Side-chain recognition between a nanobody and a HEPN domain-containing protein

The target is a HEPN domain-containing protein from Bacillales.

Target sequence: MVMLRKSEEKYESALDDFSKGRYDSCVSNLYYSAFQATTAYMIQQGVLANKHRQVRSFVNKELAKTGLITRESAKLYNRLMDQRSDADYDVQLFEEDEAEGLLTGTKKLLDEIHRLID

Starting nanobody, numbered sequentially along the chain: EVQLVESGGGLVQAGGSLRLSCAASGFTSSPRLMTWYRQAPGKEREWVAAIFNSGNILYADSVKGRFTISRDNSKNTVYLQMNSLKPEDTAVYYCNVYVRSSSGPPETYWGQGTQVTVSS

Co-folded model of the target and the binder:
């Protein structure tokens, strides 16, 4: 449950960033929220992987391909991970509408993962 | 002058309900996002529920299934229907409004807050 709490704290930070116009930071925090929630489920399943690529592989191969989460949520996870690596320096990469979509999509993904965690 | 006025707080027994309102006025452009936050004594302020002008809605995990946010765009008013209240919901509830500025950074505004007290 500790990792789930960390995931919610990251989501709260993302919403706070959005309300301050910090859309790149918002998207970065959304990625970590999704990563931490997925990691919580992996720990529950006895999977000892904590590298970003290992967690993404689990999302796509063990969650989406098997139907435990929607393909749309897996695409969102992949987008979050890819776009996190692009959010550097003082250049703003995201607009308000993109950040809103990622906020809502991430919440949907988190809800899907939470249903898997008893 | 921009004004946010929360109302509807009070004392209620656990298991009860309250409906909060936040009336927004004085804006030159429509609010894009309206959010309820709460702050319990000795705790940091935390988000509760948010509604975008697109109609997208977000809930914090602690209130999901118990609270319902809604908006009346004709009145620039946001509501929070709080059901199945618990002592842990005791806090000052704040309305926050996000407005996009066409000529500068986005602006956010806070209300003064309304006290919600849930007794066991």

All structures and outcomes described here are computed predictions, and none has been tested in the laboratory.

The first round makes the edit S29K in the binder's CDR1, and predicted affinity increases. Neither serine nor lysine holds a steady contact with the target. Elsewhere, binder Y98 gains packing against target F18 and a hydrogen bond to target E96. The effect may be indirect, since the contacts at the edited position do not explain it. S29K is carried forward in the current lead.

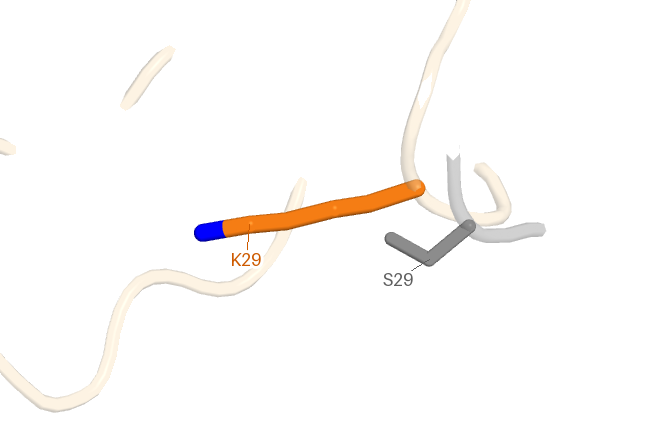
S29K is shown with the old side chain in gray and the new one in orange; target residues, blue in these close-ups, are too distant to be drawn here. Only one of the repeated predictions is pictured each time, with dashes for its possible hydrogen bonds; the text goes by what most predictions agree on, which may be fewer bonds.

With R100H, in CDR3, the binder is predicted to bind more weakly. The arginine packs against target E96 and forms a salt bridge with it, whereas the shorter, mostly neutral histidine only grazes target Y23. Binder Y98 also loses its packing on target F18. Histidine seems to give up the arginine's interactions without bringing anything in return, and the edit is dropped.

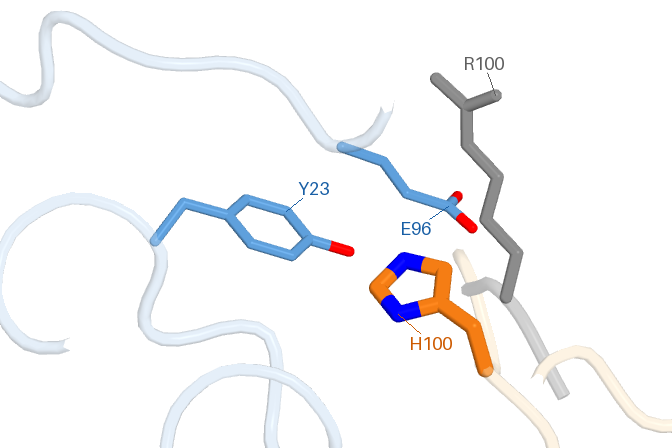
R100H is shown with target Y23 and E96.

Y98K, also in CDR3, is strongly disfavored by the calculation. In the current lead, the tyrosine packs against target F18 and S19 and hydrogen bonds to target Y23 and E96. The lysine variant yields no reliable model of the complex, so its contacts cannot be described. A flexible, charged chain is probably a poor substitute for a flat ring with a hydroxyl at its tip.

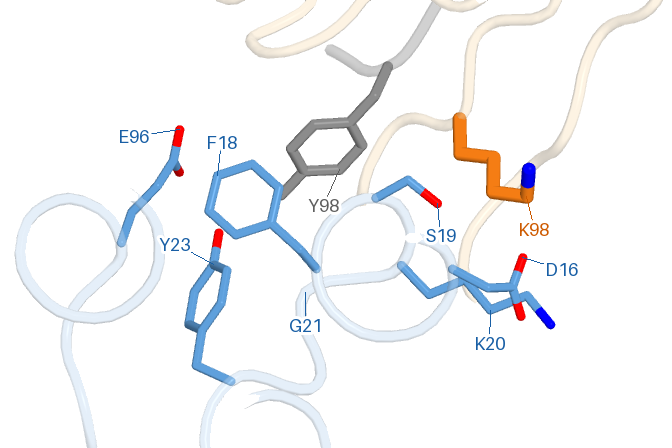
Y98K is shown with nearby target residues, including F18, S19, Y23 and E96.

The next round tries F52W in CDR2, and predicted affinity falls sharply. The phenylalanine rests against target F18 and E100. Tryptophan keeps both partners and also reaches target L103, so the contacts alone do not account for the result. The larger ring may fit the space awkwardly, and touching more of the target need not mean fitting it better.

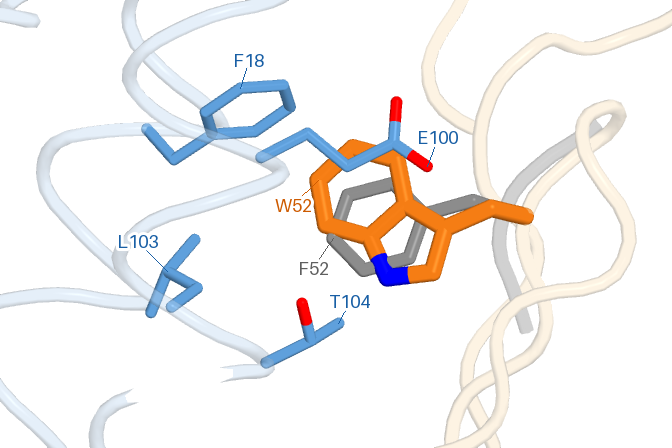
F52W is shown with target F18, E100, L103 and T104.

For R100Q, the predicted effect is negative. Glutamine is polar but uncharged, and it keeps no lasting contact with the target where arginine pairs with target E96. Binder Y98 also loses its packing on target F18 and its hydrogen bond to target E96. As with histidine, the replacement appears to leave a sizeable side chain in the loop with no useful partner.

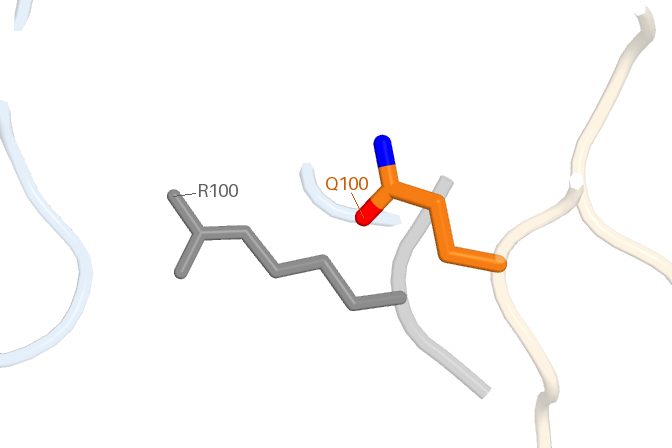
R100Q is shown with the old binder laid onto the new pose and no target residue near enough to be drawn.

T108A, in CDR3, leaves predicted affinity about the same. The threonine's packing against target S19 disappears. Binder Y98 shifts its contacts too, gaining target K20 while losing its packing on target F18 and its hydrogen bonds to target Y23 and E96. The loop seems able to absorb this rearrangement, but there is no clear gain and the current lead keeps threonine.

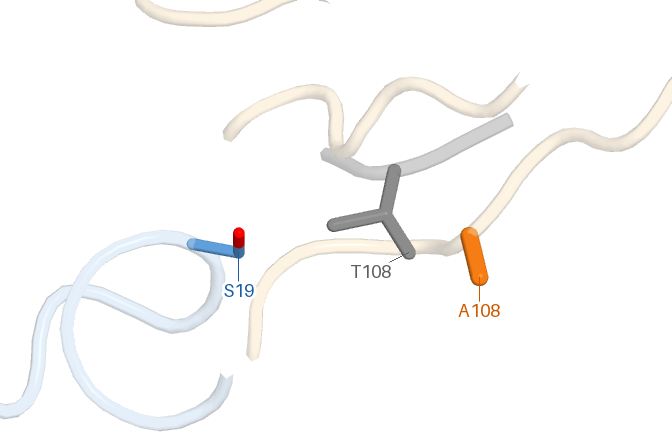
T108A is shown with target S19.

The R100L variant is predicted to bind much more weakly. Leucine only brushes target Y23 and E96, and the salt bridge is gone. Binder Y98 loses its hydrogen bond to target E96, and framework residue W47 of the binder loses its packing on target K107. A branched hydrocarbon is plausibly ill suited to a place beside a carboxylate, and the change at W47 suggests that the disturbance spreads beyond the loop.

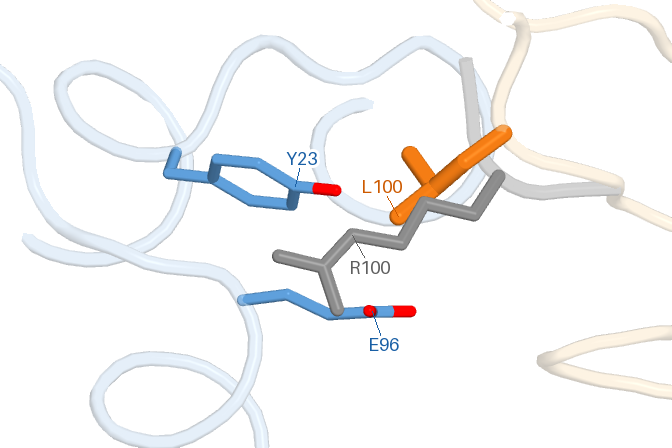
R100L is shown with target Y23 and E96.

With R100G, predicted affinity increases. Glycine makes only glancing contact with target E96, so this edit also removes the arginine's salt bridge. Binder Y98 loses its hydrogen bond to target E96 but gains packing on target K20 and a hydrogen bond to the backbone of target G21. Binder R32, in CDR1, now packs against target F18.

The salt bridge from binder position 100 is therefore dispensable. A reading that fits all four replacements is that a side chain here constrains its neighbors: arginine partly repays that cost through its charge, while histidine, glutamine and leucine do not. Glycine frees space and allows backbone angles that may let the loop settle better. R100G joins S29K in the current lead.

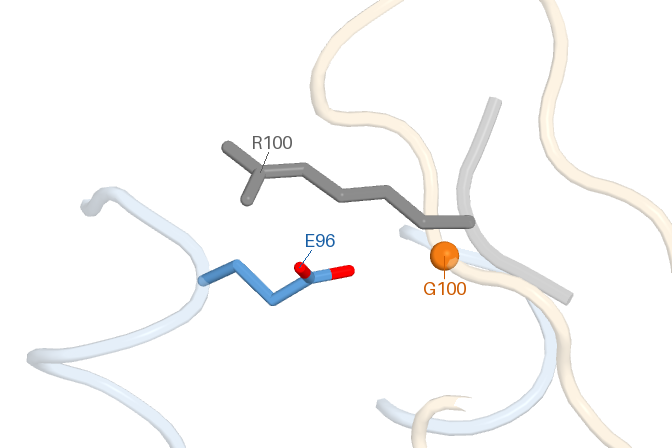
R100G is shown with target E96.

The following round makes F52R, and the predicted effect is strongly negative. The phenylalanine's packing on target F18 and E100 gives way to a complex that cannot be modelled with confidence. Although arginine could in principle pair with target E100, the site probably needs a nonpolar ring against target F18 more than it needs a complementary charge.

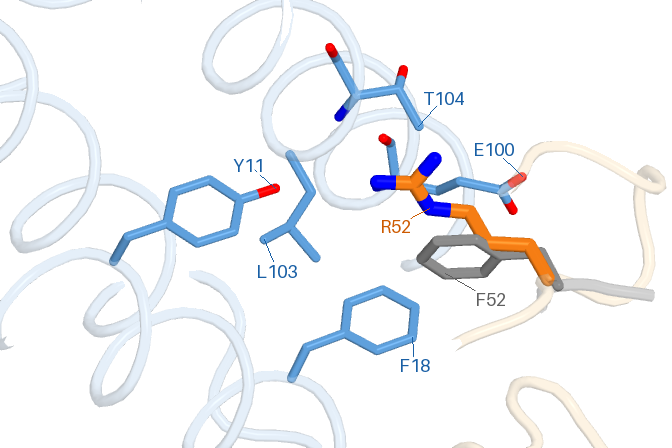
F52R is shown with the variant laid onto the earlier design's pose, among target Y11, F18, E100, L103 and T104.

F52L gives a much lower predicted affinity. Leucine still packs against target E100 but no longer against target F18. On the binder, R32 also loses target F18, N56 loses its hydrogen bond to target E100, and Y98 loses target K20. Hydrophobic character alone is evidently not enough. Taken with tryptophan and arginine, this suggests that the site selects for the size and flat shape of phenylalanine.

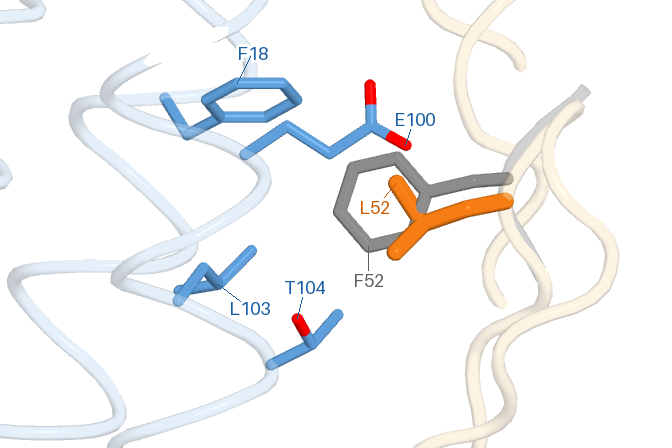
F52L is shown with target F18, E100, L103 and T104.

Y59H, in CDR2, has no appreciable effect on predicted affinity. Tyrosine and histidine both make only marginal contact with target K107, and the added packing of binder F52 on target T104 brings no clear benefit. The position seems peripheral to recognition, and the edit is not kept.

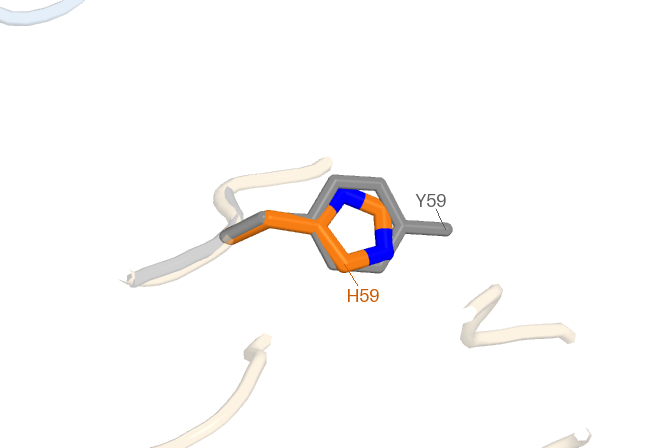
Y59H is shown with no target residue close enough to be drawn.

The calculation is likewise indifferent to S102G in CDR3. Serine scarcely reaches target E96, and the same is true of glycine. There is little interaction to lose, and any added flexibility brings no evident advantage at this point in the loop. The current lead is unchanged.

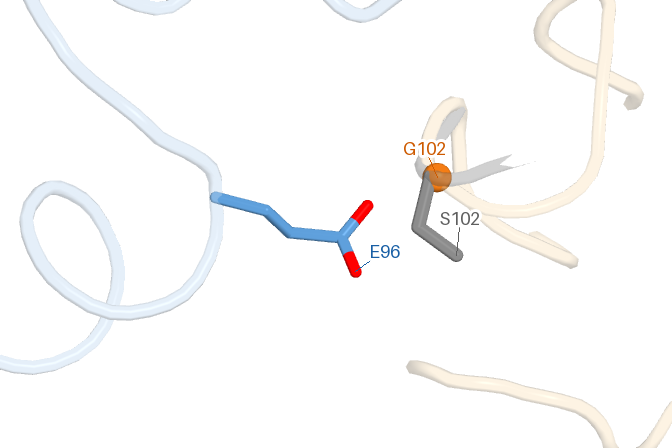
S102G is shown with target E96.

With Y98H, the binder is predicted to bind far more weakly. In the current lead, the tyrosine packs against target F18, S19 and K20 and hydrogen bonds to target Y23 and the backbone of target G21. Histidine keeps the packing on target S19 and hydrogen bonds to that residue's backbone and to target E96, but it loses the other partners. Binder R32 also loses target F18. The smaller ring probably cannot span the patch, and its new polar contacts do not compensate.

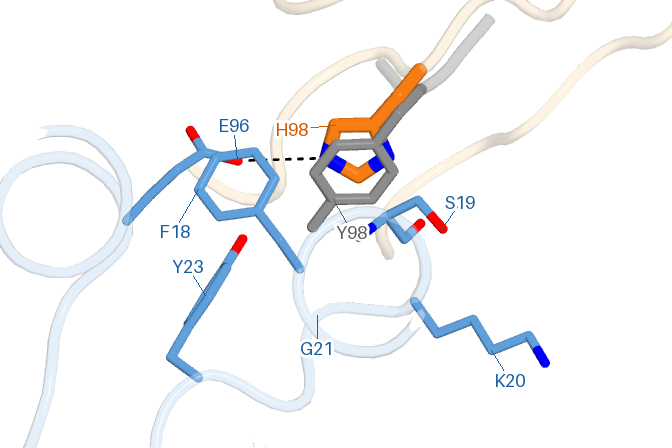
Y98H is shown with target F18, S19, K20, G21, Y23 and E96.

L58F, in CDR2, causes a large decrease in predicted affinity. The leucine lies against target T104 and K107, whereas the phenylalanine variant has no dependable binding pose. A wider, rigid ring may be too bulky to sit against this helical surface, though there are no trustworthy new contacts to confirm that.

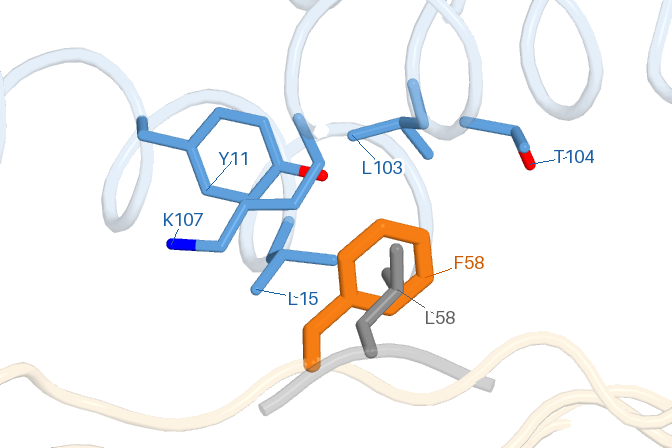
L58F is shown with target Y11, L15, L103, T104 and K107.

For S101G, in CDR3, the predicted effect is neutral. The serine's hydrogen bond to target Y23 is lost, while the hydrogen bond from the binder's backbone to target E96 survives. The hydroxyl appears to add little, perhaps because water can satisfy these groups about as well. The current lead retains serine.

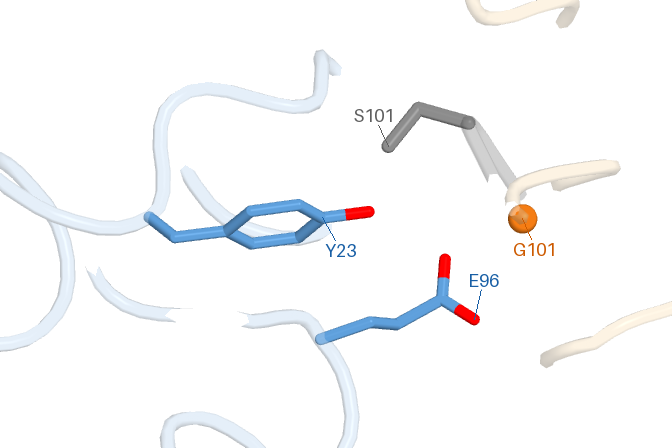
S101G is shown with target Y23 and E96.

T108G is heavily disfavored by the calculation. In the current lead, the threonine hydrogen bonds to the backbone of target S19, while glycine makes no stable contact. Binder S101 also loses its hydrogen bond to target Y23, though the previous round suggests that this costs little.

Alanine was tolerated at binder position 108, so the loop may simply need a side chain to limit its flexibility. However, alanine was tested before R100G, when the threonine packed on target S19 without that hydrogen bond. The threonine may have become more important since, and these rounds cannot separate the two explanations.

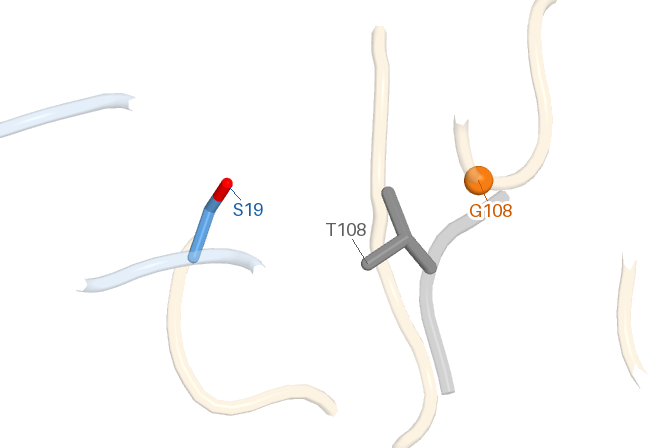
T108G is shown with target S19.

After S54G, in CDR2, predicted affinity is essentially unchanged. The serine hydrogen bonds to target E100, and glycine has no persistent contact. Binder N56 also hydrogen bonds to that glutamate, which may make the serine redundant. The edit is not carried forward.

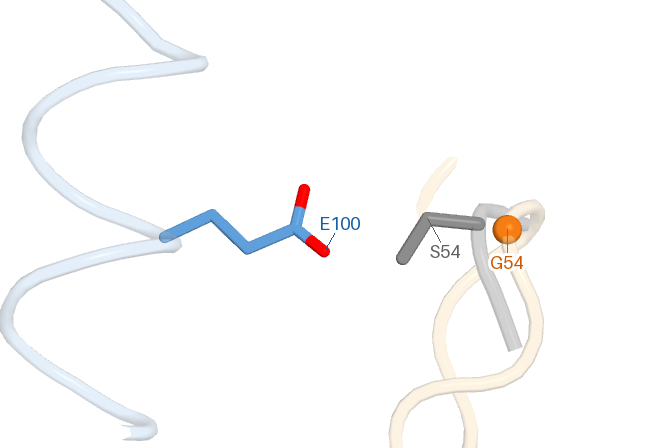
S54G is shown with target E100.

With Y98L, predicted affinity is far lower. Leucine preserves packing on target F18 and S19 but loses target K20 and cannot make the tyrosine's hydrogen bonds to target G21 and Y23. Binder R32 loses its packing on target F18 and E96 and its salt bridge to target D97. New packing of binder K64 on target D111 and binder P106 on target G21 does not offset this. Together with lysine and histidine, the result suggests that the position needs tyrosine's combination of ring, reach and hydroxyl.

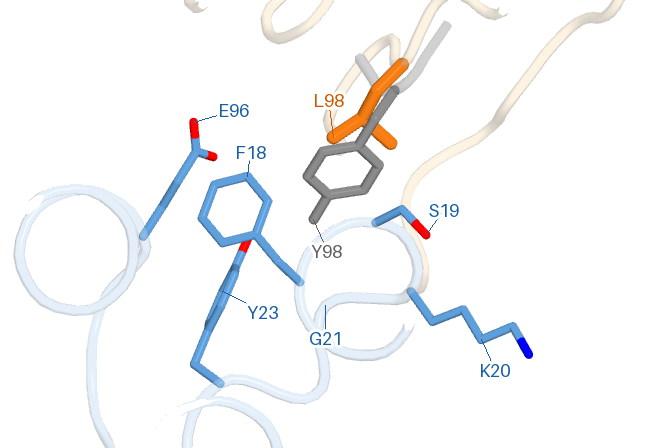
Y98L is shown with target F18, S19, K20, G21, Y23 and E96.

The best design overall is S29K/R100G. It is predicted to bind much more tightly than the starting nanobody, and its interface is modelled with confidence.

Final sequence: EVQLVESGGGLVQAGGSLRLSCAASGFTKSPRLMTWYRQAPGKEREWVAAIFNSGNILYADSVKGRFTISRDNSKNTVYLQMNSLKPEDTAVYYCNVYVGSSSGPPETYWGQGTQVTVSS

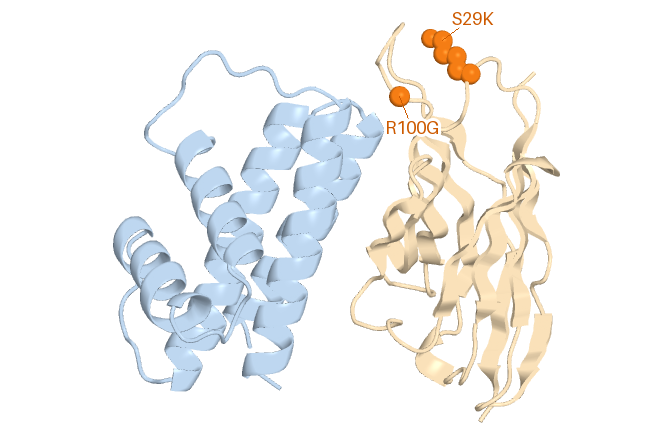
The whole final complex is shown with the target in pale blue, the binder in pale orange and the positions changed by S29K/R100G as orange spheres.

For this target, the predictions favor a binder that packs closely around target F18, using binder R32, L33, F52 and Y98. They favor phenylalanine at binder position 52, and tyrosine at 98, where it lies along target F18 to K20 and hydrogen bonds to target G21 and Y23. Leucine is preferred to phenylalanine at binder position 58, against target T104 and K107. In CDR3, the calculation favors glycine at 100 and a small side chain at 108, with threonine the best supported. Lysine at binder position 29 is favored despite having no steady target contact.

Other modelled contacts come from positions that were never edited, so their importance is untested. Binder W47 covers target Y11, E12, L15 and K107, and binder N56 hydrogen bonds to target E100. Binder R32 forms salt bridges with target E96, D97 and E100, while binder D61 and K64 pair with target K107 and D111, respectively, although each also lies near like charge.

The predictions tolerate glycine at binder positions 54, 101 and 102 and histidine at 59, each tried singly. They disfavor every tested replacement of binder F52 or Y98, a bulky ring at 58, histidine, glutamine or leucine at 100, and glycine at 108. Overall, they favor side chains that match the shape of the surface around target F18, even over alternatives that offer an extra contact or a complementary charge.